# Questions at an Interface: A Nanobody Meets 2-Oxoglutaramate Amidase

Target, bacterial 2-oxoglutaramate amidase: MKKIKISLLQIEGKKLPIYNAKLIKKLLNNSLKFKPNLICLPECSNIITKDKEFLYHNTTFQKDCPVLKECIDFSKKNKVYINIGSLLLKKEGNSKLLNRSFFINRSGKVIKYYDKIHLFDVKINKNEIHKESDLFYSGNKIAYVKTYFGKIGLTICYDLRFPNIFQKLTKKGAKIILVPAAFTVPTGKDHWEILLRSRAIENTSFIVSAAQCGNHHGGRKTYGHSMIINPWGKIIKKGSKFQTIINATINIEEINQIRKKMPSIKNQKKF

Binder, the starting nanobody: QVQLVESGGGLVQPGRSLRLSCAASGYTGNILYMAWYRQAPGKQRELVASILNSGSTLYADSVKGRFTISRDNGKNTVYLQMNSLKPEDTAVYYCNVDNTRYWGQGTQVTVSS

Folding the sequences together gives this model.
Amino acid sequence: MKKIKISLLQIEGKKLPIYNAKLIKKLLNNSLKFKPNLICLPECSNIITKDKEFLYHNTTFQKDCPVLKECIDFSKKNKVYINIGSLLLKKEGNSKLLNRSFFINRSGKVIKYYDKIHLFDVKINKNEIHKESDLFYSGNKIAYVKTYFGKIGLTICYDLRFPNIFQKLTKKGAKIILVPAAFTVPTGKDHWEILLRSRAIENTSFIVSAAQCGNHHGGRKTYGHSMIINPWGKIIKKGSKFQTIINATINIEEINQIRKKMPSIKNQKKF
Amino acid sequence: QVQLVESGGGLVQPGRSLRLSCAASGYTGNILYMAWYRQAPGKQRELVASILNSGSTLYADSVKGRFTISRDNGKNTVYLQMNSLKPEDTAVYYCNVDNTRYWGQGTQVTVSS
Repeated sequence: MKKIKISLLQIEGKKLPIYNAKLIKKLLNNSLKFKPNLICLPECSNIITKDKEFLYHNTTFQKDCPVLKECIDFSKKNKVYINIGSLLLKKEGNSKLLNRSFFINRSGKVIKYYDKIHLFDVKINKNEIHKESDLFYSGNKIAYVKTYFGKIGLTICYDLRFPNIFQKLTKKGAKIILVPAAFTVPTGKDHWEILLRSRAIENTSFIVSAAQCGNHHGGRKTYGHSMIINPWGKIIKKGSKFQTIINATINIEEINQIRKKMPSIKNQKKF
Repeated sequence: QVQLVESGGGLVQPGRSLRLSCAASGYTGNILYMAWYRQAPGKQRELVASILNSGSTLYADSVKGRFTISRDNGKNTVYLQMNSLKPEDTAVYYCNVDNTRYWGQGTQVTVSS
């Protein structure tokens, strides 16, 4: 309970769920050397592409997702928690897709999901326009999960830009907040690290972020630089732009020590 | 309430053709996504072909070059032209639109010599 071993899979995601399931299986097996208590995968772990029509055709319903099956089987066999940062899935009863995070317990059961609330609708430049809300259902509920080492808050990528969701999760008792992402390269360079560190500091919580990296189908590019940040805002581990596994051990009791010195959550005023 | 009515199935010899159709009712506005699925006895339902309102299509590997999906947006109807039928194509065929959870009864296709 005191020290938790975390592995982040930084993935250069592929265009088809079958390809990503094979890739993830290899990375999951390679993480076993570290003996992690929790493994975190990035946003869009089953399919990542710039081509919207290709995306819609090649997403599955949840029950048919090979990445979900692989993670469930792995967590059950190895008795390890897994967060799939998100899967892009068809939604029964709706023409829009889901961008859904999954938290899998050590018995291979999905015990929580989170549908991305803040959809990525931005124009970064003339050639990089994102309208996630055209294709995706917007969630309306925060999500957190209890583990033997504390409460874990679930967020996805663009949620990072909205401090209110982090504050709500912290008030629910989250000690670790997950920020899986497929962050763009331009905003990644300028915003990724400072936002993650700010969320850790202001909420006095661990921030754990598994990220997509590299080049993807249709010309989509992602920043990588997966990170683990402690409640003081110190970067414990940071990945590069390349596919890798990021391993770190964290001490959850640091939260209590730092909150005694800097009780910002308790001191918050309403206005 | 969404309703889906599949038709055009039957018993045919290998190598022959069938044309399936599916009318969707109970919708307002444009349907983005139409698809054909099939389910053989003892197996899970699988995607056969899909088509977007743009005309973009996708086919399962097992039917590429033999099956053609098309749609009539004015009638909210999706079609599946099935050529060079094989015994492995034997299944109940279902359509679906915009991922609705309402399924029709399907139409039986049996390919037997």

Let us look at the site first. On the target, a helix offers E53, Y56 and H57: one acid, one aromatic ring, one imidazole. F61 follows in a loop, K90 sits in a strand, and the next loop runs through E92, G93, N94 and S95. The binder's CDR1 leans on Y56 and K90. Its CDR2 covers E53, Y56 and H57, and its CDR3 reaches F61, K90 and the E92–S95 loop.

Every structure and every verdict on binding here is computed; nothing was measured at the bench. Each variant is compared with the working design, the best one so far.

## The CDR3 tip and the G93 loop

Q: The binder's N99 hydrogen-bonds to the target's Y56 and to the backbone of N94, shares a backbone-to-backbone hydrogen bond with G93, and rests against F61 and K90. Its I51, in CDR2, only grazes H57. How would you characterise the impact of I51P + N99G on the bound state?

A: The bound state is predicted to be destabilised, and heavily, so the working design stays as it was. The model finds no placement it trusts, so there are no new contacts to read. Glycine has no side chain to replace asparagine's hydrogen bonds, a likely part of the loss, but I51P came along and the two can't be separated.

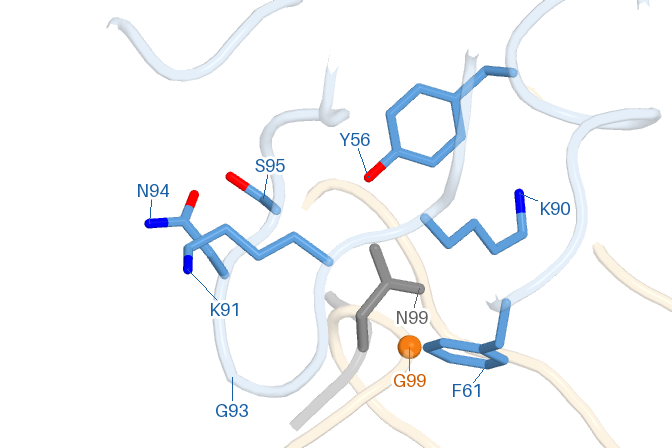
N99G laid onto the earlier design's pose, near the target's Y56, F61, K90, K91, G93, N94 and S95, with the old side chain gray, the new one orange and the target's residues blue. In every panel, a dashed line is a polar contact in that particular model; the text goes by what most predictions agree on, which may be fewer bonds.

Q: Now take N99 by itself, with those same contacts to Y56, F61, K90, G93 and N94. Does N99E weaken the interaction between the binder and the target?

A: Yes, it is predicted to weaken it greatly, and N99 stays. Again no reliable pose emerges. Glutamate is still polar, but it is longer and brings a negative charge; perhaps the pocket that suits a neutral amide doesn't suit that.

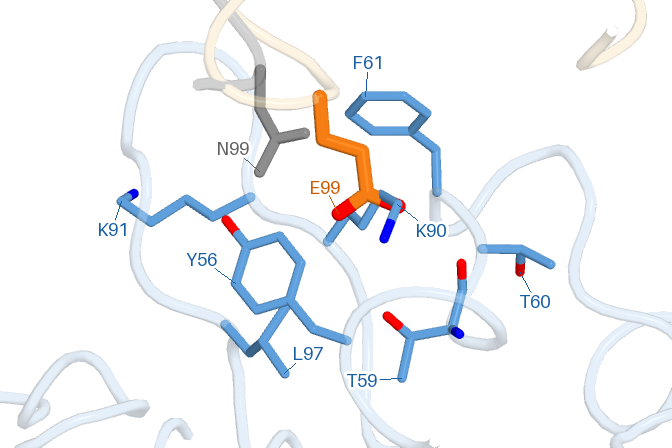
N99E laid onto the earlier design's pose, near the target's Y56, T59, T60, F61, K90, K91 and L97.

## CDR1 beside Y56

Q: The binder's L32 lies against the target's Y56, greasy side chain to aromatic ring. I'd welcome your opinion on whether L32F pushes the predicted affinity up or down.

A: Up, by a plain margin in the prediction, and F32 joins the working design. The partner doesn't change: F32 still sits on Y56. What changes is the character of the contact, since an aromatic ring now meets an aromatic ring, which probably suits Y56 better than leucine did.

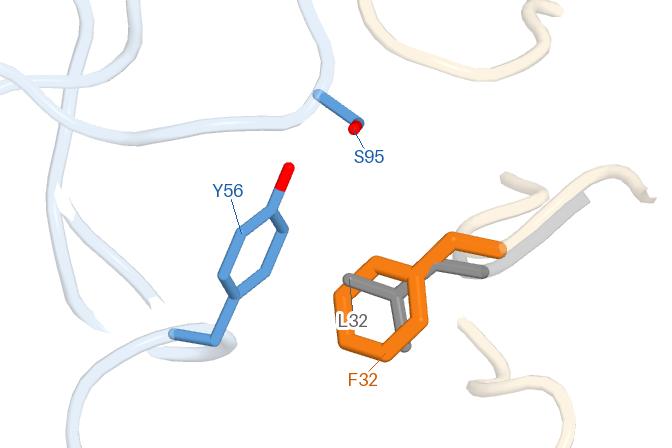
L32F beside the target's Y56 and S95.

Q: Next door, the binder's Y33 touches both Y56 and K90 of the target, while F32 covers Y56. Would the F32L + Y33F variant bind the target weaker than the working design, or stronger?

A: Weaker, most likely, and by a wide margin in the prediction; F32 and Y33 both stay. L32 still meets Y56, but F33 keeps only K90. Notice that L32 beside Y33 is simply the starting arrangement, which trailed by less. So the missing tyrosine hydroxyl probably matters, though this is an inference from two swaps made together.

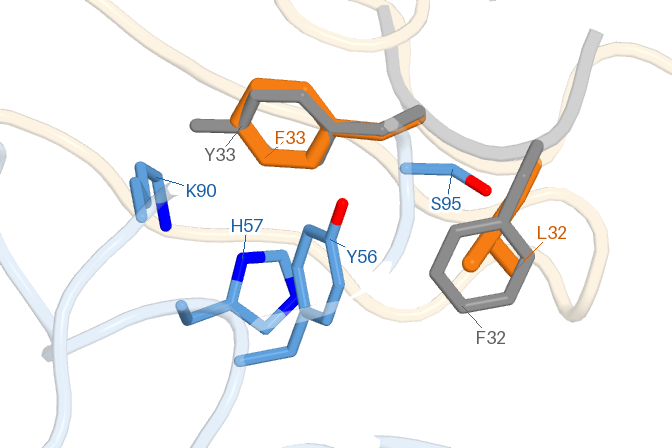
Y33F and F32L near the target's Y56, H57, K90 and S95.

## CDR3 next to S95

Q: The binder's D98 rests against the target's S95. Does D98Y cost us anything in predicted binding to the target?

A: Yes, a great deal of binding is predicted to be lost, and D98 stays. The modelled complex is too uncertain to show where Y98 goes. The swap removes a negative charge and adds a bulky ring, and either could be to blame; one contact with S95 doesn't tell us which.

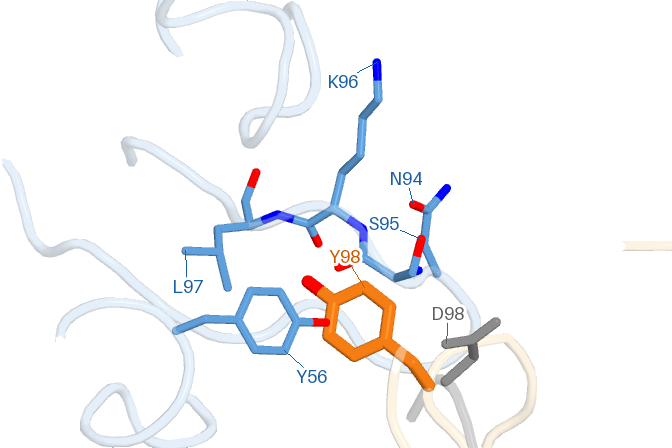
D98Y laid onto the earlier design's pose, near the target's Y56, N94, S95, K96 and L97.

## CDR2 over the helix

Q: The binder's L58 lies on the target's H57, and I51 just brushes the same residue. How would you characterise the impact of I51H + L58N on the bound state?

A: The bound state is predicted to be stabilised, by a plain margin, and both swaps enter the working design. The binder's N58 stays against H57 and gains a hydrogen bond to the target's own N58, something leucine could not make. H51 touches H57 as lightly as I51 did.

Elsewhere, the binder's Y33 gains a hydrogen bond to K90, Y37 settles on F61, and Q44 bonds to the backbone of D64. In exchange, S56 loses its backbone hydrogen bond to H57, and D98 lets go of S95. A polar residue facing polar neighbours is a plausible reason, but the two swaps share the credit.

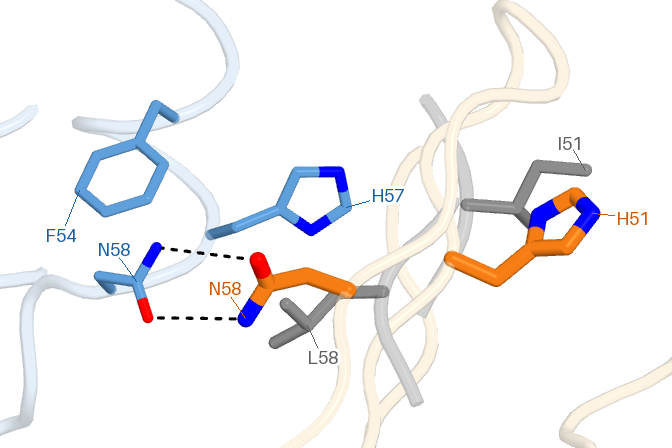
L58N and I51H near the target's F54, H57 and N58.

Q: So the binder's N58 now holds H57 and N58 of the target, and Y33 touches Y56 and hydrogen-bonds to K90. Does Y33G + N58W weaken the predicted interaction?

A: Yes, severely, according to the prediction, and neither swap is kept. No dependable pose remains to inspect. Glycine gives up all of the tyrosine's side-chain contacts, and tryptophan trades a compact amide for a large ring. Both changes look costly, but the variant cannot say how the cost divides.

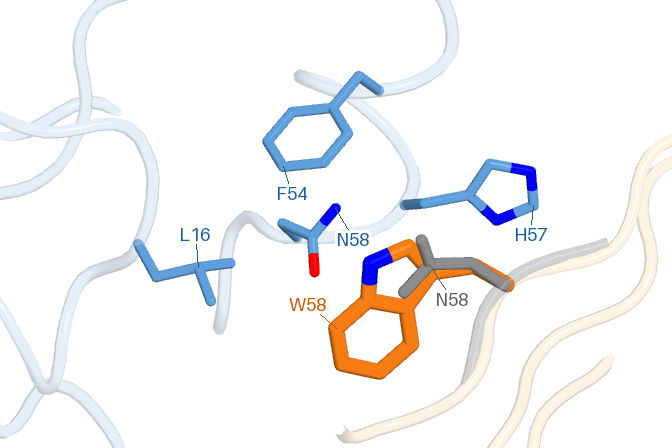
N58W laid onto the earlier design's pose, near the target's L16, F54, H57 and N58.

Q: The binder's S50 makes a hydrogen bond to the target's H57. Threonine keeps the hydroxyl and adds one methyl group. I'd welcome your opinion on whether S50T pushes the affinity up or down.

A: Down, and steeply, in the prediction; S50 stays. The model can't place this variant with any assurance. The extra methyl may crowd a tight spot, but the listed contacts don't really explain so large a drop from so small a change.

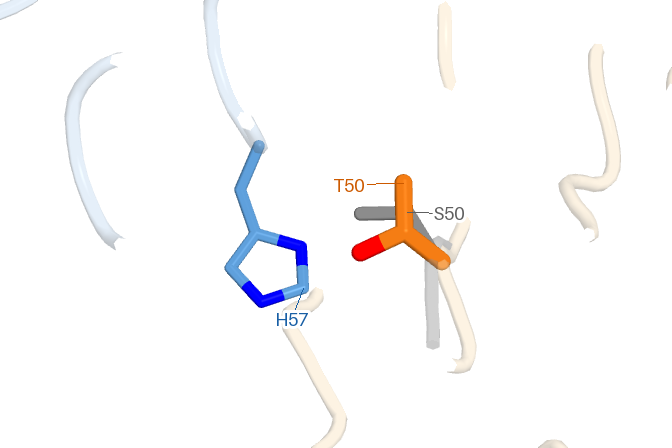
S50T laid onto the earlier design's pose, near the target's H57.

Q: The binder's L52 spreads over E53, Y56 and H57 of the target, and N99 still has its hydrogen bonds to Y56, G93 and N94. Would the L52Y + N99W variant bind weaker than the working design, or stronger?

A: Weaker, most likely, with a large predicted gap, so L52 and N99 remain. The pose is unreliable, and new contacts can't be named. Tryptophan lacks the amide that N99 uses, and two larger aromatic side chains may simply not fit. Which swap does more harm is left open.

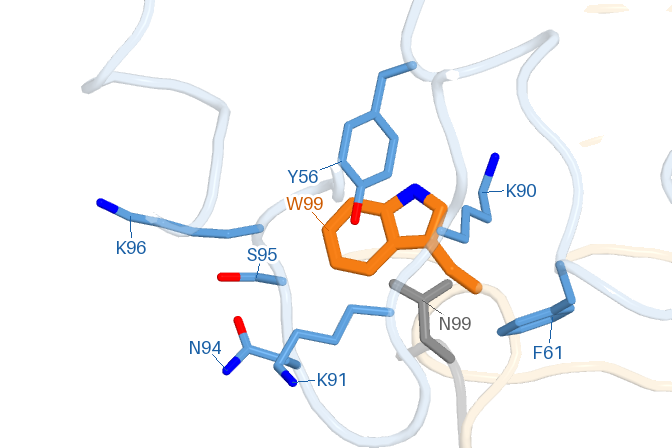
N99W laid onto the earlier design's pose, near the target's Y56, F61, K90, K91, N94, S95 and K96.

Q: Back to the binder's S50 and its hydrogen bond to H57. Does S50Y, which also keeps a hydroxyl but puts it on a big ring, cost us anything in predicted binding?

A: Yes, much of the binding is predicted to be lost, and serine holds its place. Once more there is no trustworthy pose. Set beside S50T, the likely reading is that size matters here: both replacements carry a hydroxyl, and both are larger than serine.

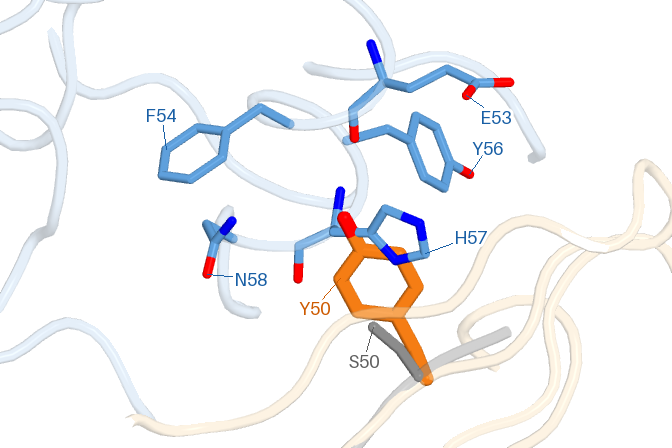
S50Y laid onto the earlier design's pose, near the target's E53, F54, Y56, H57 and N58.

Q: What if the binder's L52, lying across E53, Y56 and H57, turns polar at a similar size? How would you characterise the impact of L52N on the bound state?

A: The bound state is predicted to be strongly destabilised, and L52 stays. The model offers no pose worth reading. This time the swap stands alone, so the loss belongs to position 52. Asparagine is a poor substitute for a greasy side chain against Y56, which is the probable reason.

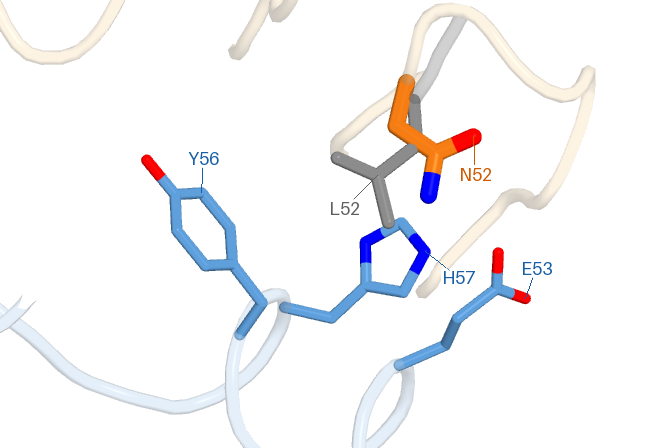
L52N laid onto the earlier design's pose, near the target's E53, Y56 and H57.

## CDR1 at position 32

Q: In the working design the binder's F32 touches S95 of the target as well as Y56. Does F32I weaken the interaction?

A: Yes, the prediction has it weakening sharply, and F32 stays. The variant's placement can't be trusted. Isoleucine is greasy but not aromatic, so it loses the ring-to-ring match with Y56. That is only part of an answer: leucine isn't aromatic either, and the starting design managed with it.

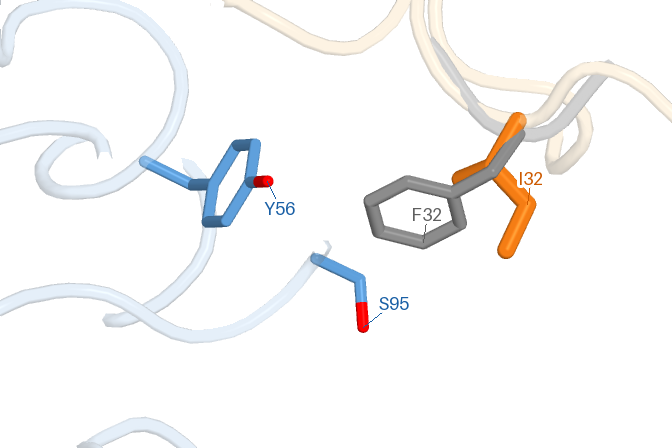
F32I laid onto the earlier design's pose, near the target's Y56 and S95.

## CDR2 and CDR3 around E53, H57 and F61

Q: The binder's S56 hydrogen-bonds to both E53 and H57 of the target, and T57 merely skims H57. I'd welcome your opinion on whether S56G + T57Q pushes the affinity up or down.

A: Down, and far down, by the prediction; both original residues stay. The modelled complex gives nothing firm to describe. Glycine has no hydroxyl to offer E53 or H57, a likely contributor, though T57Q may have its own share.

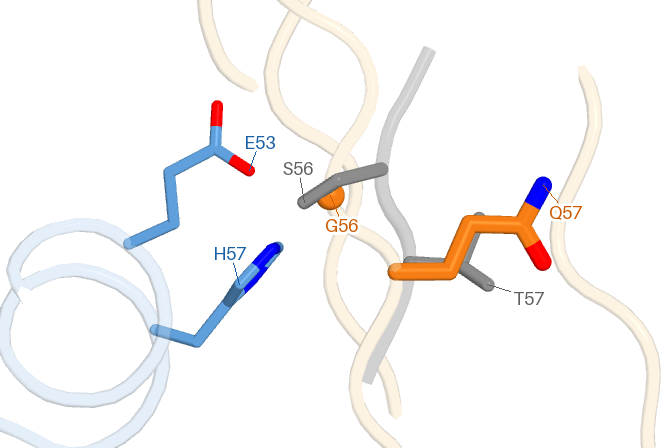
S56G and T57Q laid onto the earlier design's pose, near the target's E53 and H57.

Q: The binder's N58 bonds to the target's N58 and lies on H57, while N99 bonds to Y56, G93 and N94. Would the N58F + N99F variant bind weaker than the working design, or stronger?

A: Weaker, most likely, and the predicted difference is large; both asparagines stay. No pose can be relied on. Phenylalanine's side chain cannot form the hydrogen bonds of either amide, which probably hurts, but the variant doesn't apportion the damage.

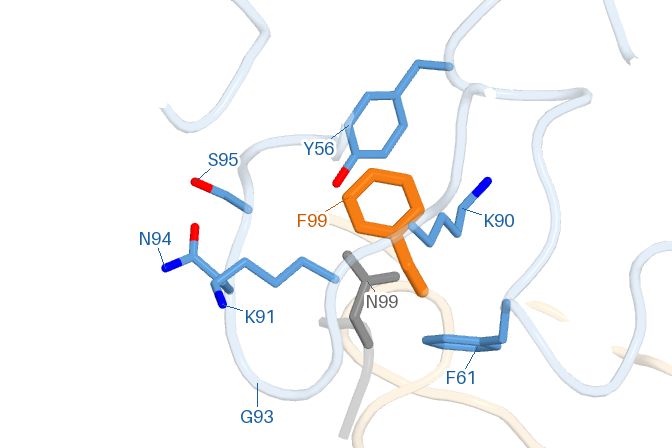
N99F laid onto the earlier design's pose, near the target's Y56, F61, K90, K91, G93, N94 and S95.

Q: Now the binder's S56 alone, with its hydrogen bonds to E53 and H57. Does S56L cost us anything in predicted binding?

A: Yes, a large share of binding is predicted to be lost, and S56 stays. The model commits to no clear arrangement. Leucine is bulkier and has no hydroxyl, so it can't answer the charged E53 or the polar H57 as serine does.

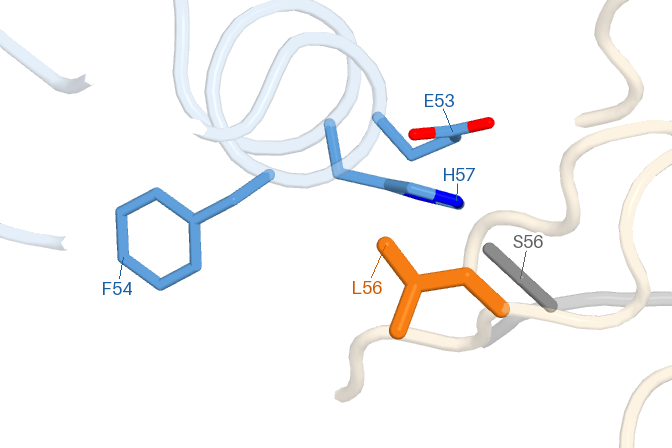
S56L near the target's E53, F54 and H57.

Q: The binder's L52 covers E53, Y56 and H57, and S56 bonds to E53 and H57. How would you characterise the impact of L52G + S56P on the bound state?

A: The bound state is predicted to be badly destabilised, and neither swap is kept. The new contacts are beyond reading. Glycine removes the greasy cover and proline removes the hydroxyl, so both losses probably count, in unknown proportion.

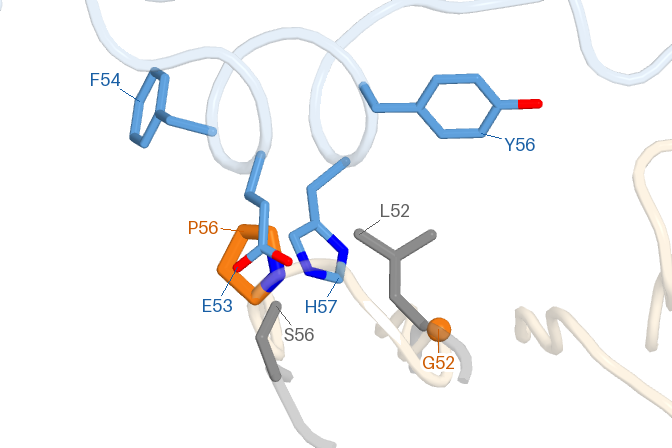
L52G and S56P laid onto the earlier design's pose, near the target's E53, F54, Y56 and H57.

Q: Finally for this stretch, the binder's L52 keeps its place over E53, Y56 and H57, and N96 in CDR3 sits against F61. Does L52P + N96Q weaken the interaction?

A: Yes, greatly, the prediction says, and L52 and N96 stay. The pose is too doubtful to interpret. Proline is smaller and stiffer than leucine and likely covers Y56 less well; what N96Q adds to the loss is unknown.

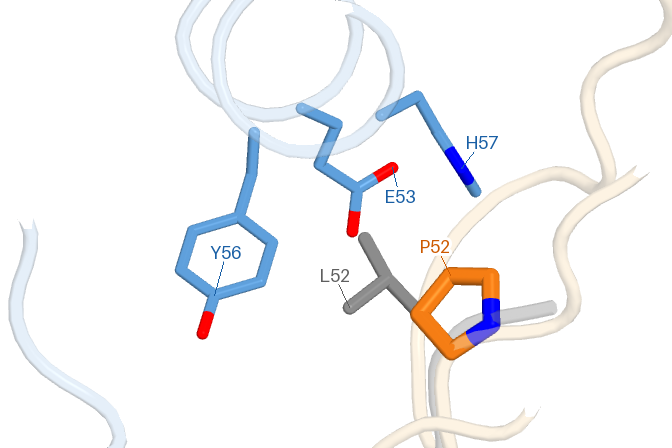
L52P laid onto the earlier design's pose, near the target's E53, Y56 and H57.

## The whole interface

The best design overall carries three swaps, L32F, I51H and L58N, and is predicted to bind far better than the start.

Final binder: QVQLVESGGGLVQPGRSLRLSCAASGYTGNIFYMAWYRQAPGKQRELVASHLNSGSTNYADSVKGRFTISRDNGKNTVYLQMNSLKPEDTAVYYCNVDNTRYWGQGTQVTVSS

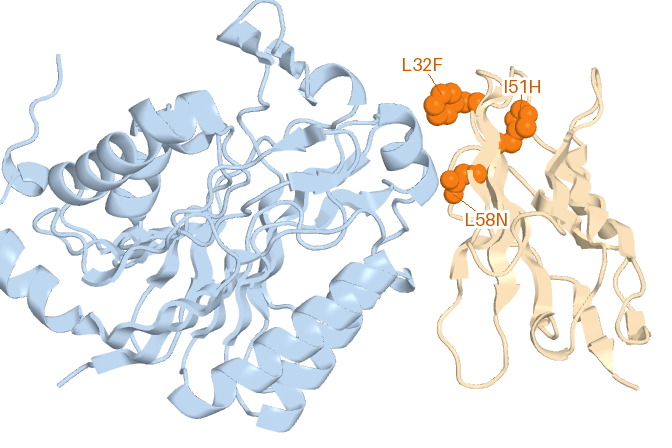
The whole final complex, with the target pale blue, the binder pale orange and the side chains that differ from the start shown as orange spheres.

What, then, does this target want from a binder? Around Y56, the predictions favor an aromatic F32, with Y33 beside it reaching K90. Leucine at 32 is workable but poorer, and isoleucine is far worse. Y33 seems worth keeping, though it was only ever changed in company.

Over the helix, they favor a greasy L52 flanked by small hydroxyl residues, S50 and S56, facing H57 and E53. Avoid enlarging S50, even slightly, and avoid making L52 polar. At 58, asparagine suits the target's H57 and N58, although it arrived with H51, and the large rings tried there came with other swaps.

In CDR3, N99 looks central. No replacement tried there is predicted to hold up, though only glutamate was tested alone. D98 is best left as it is, even though its contact with S95 disappears in the better design. N96 lies on F61, and its own importance remains unsettled.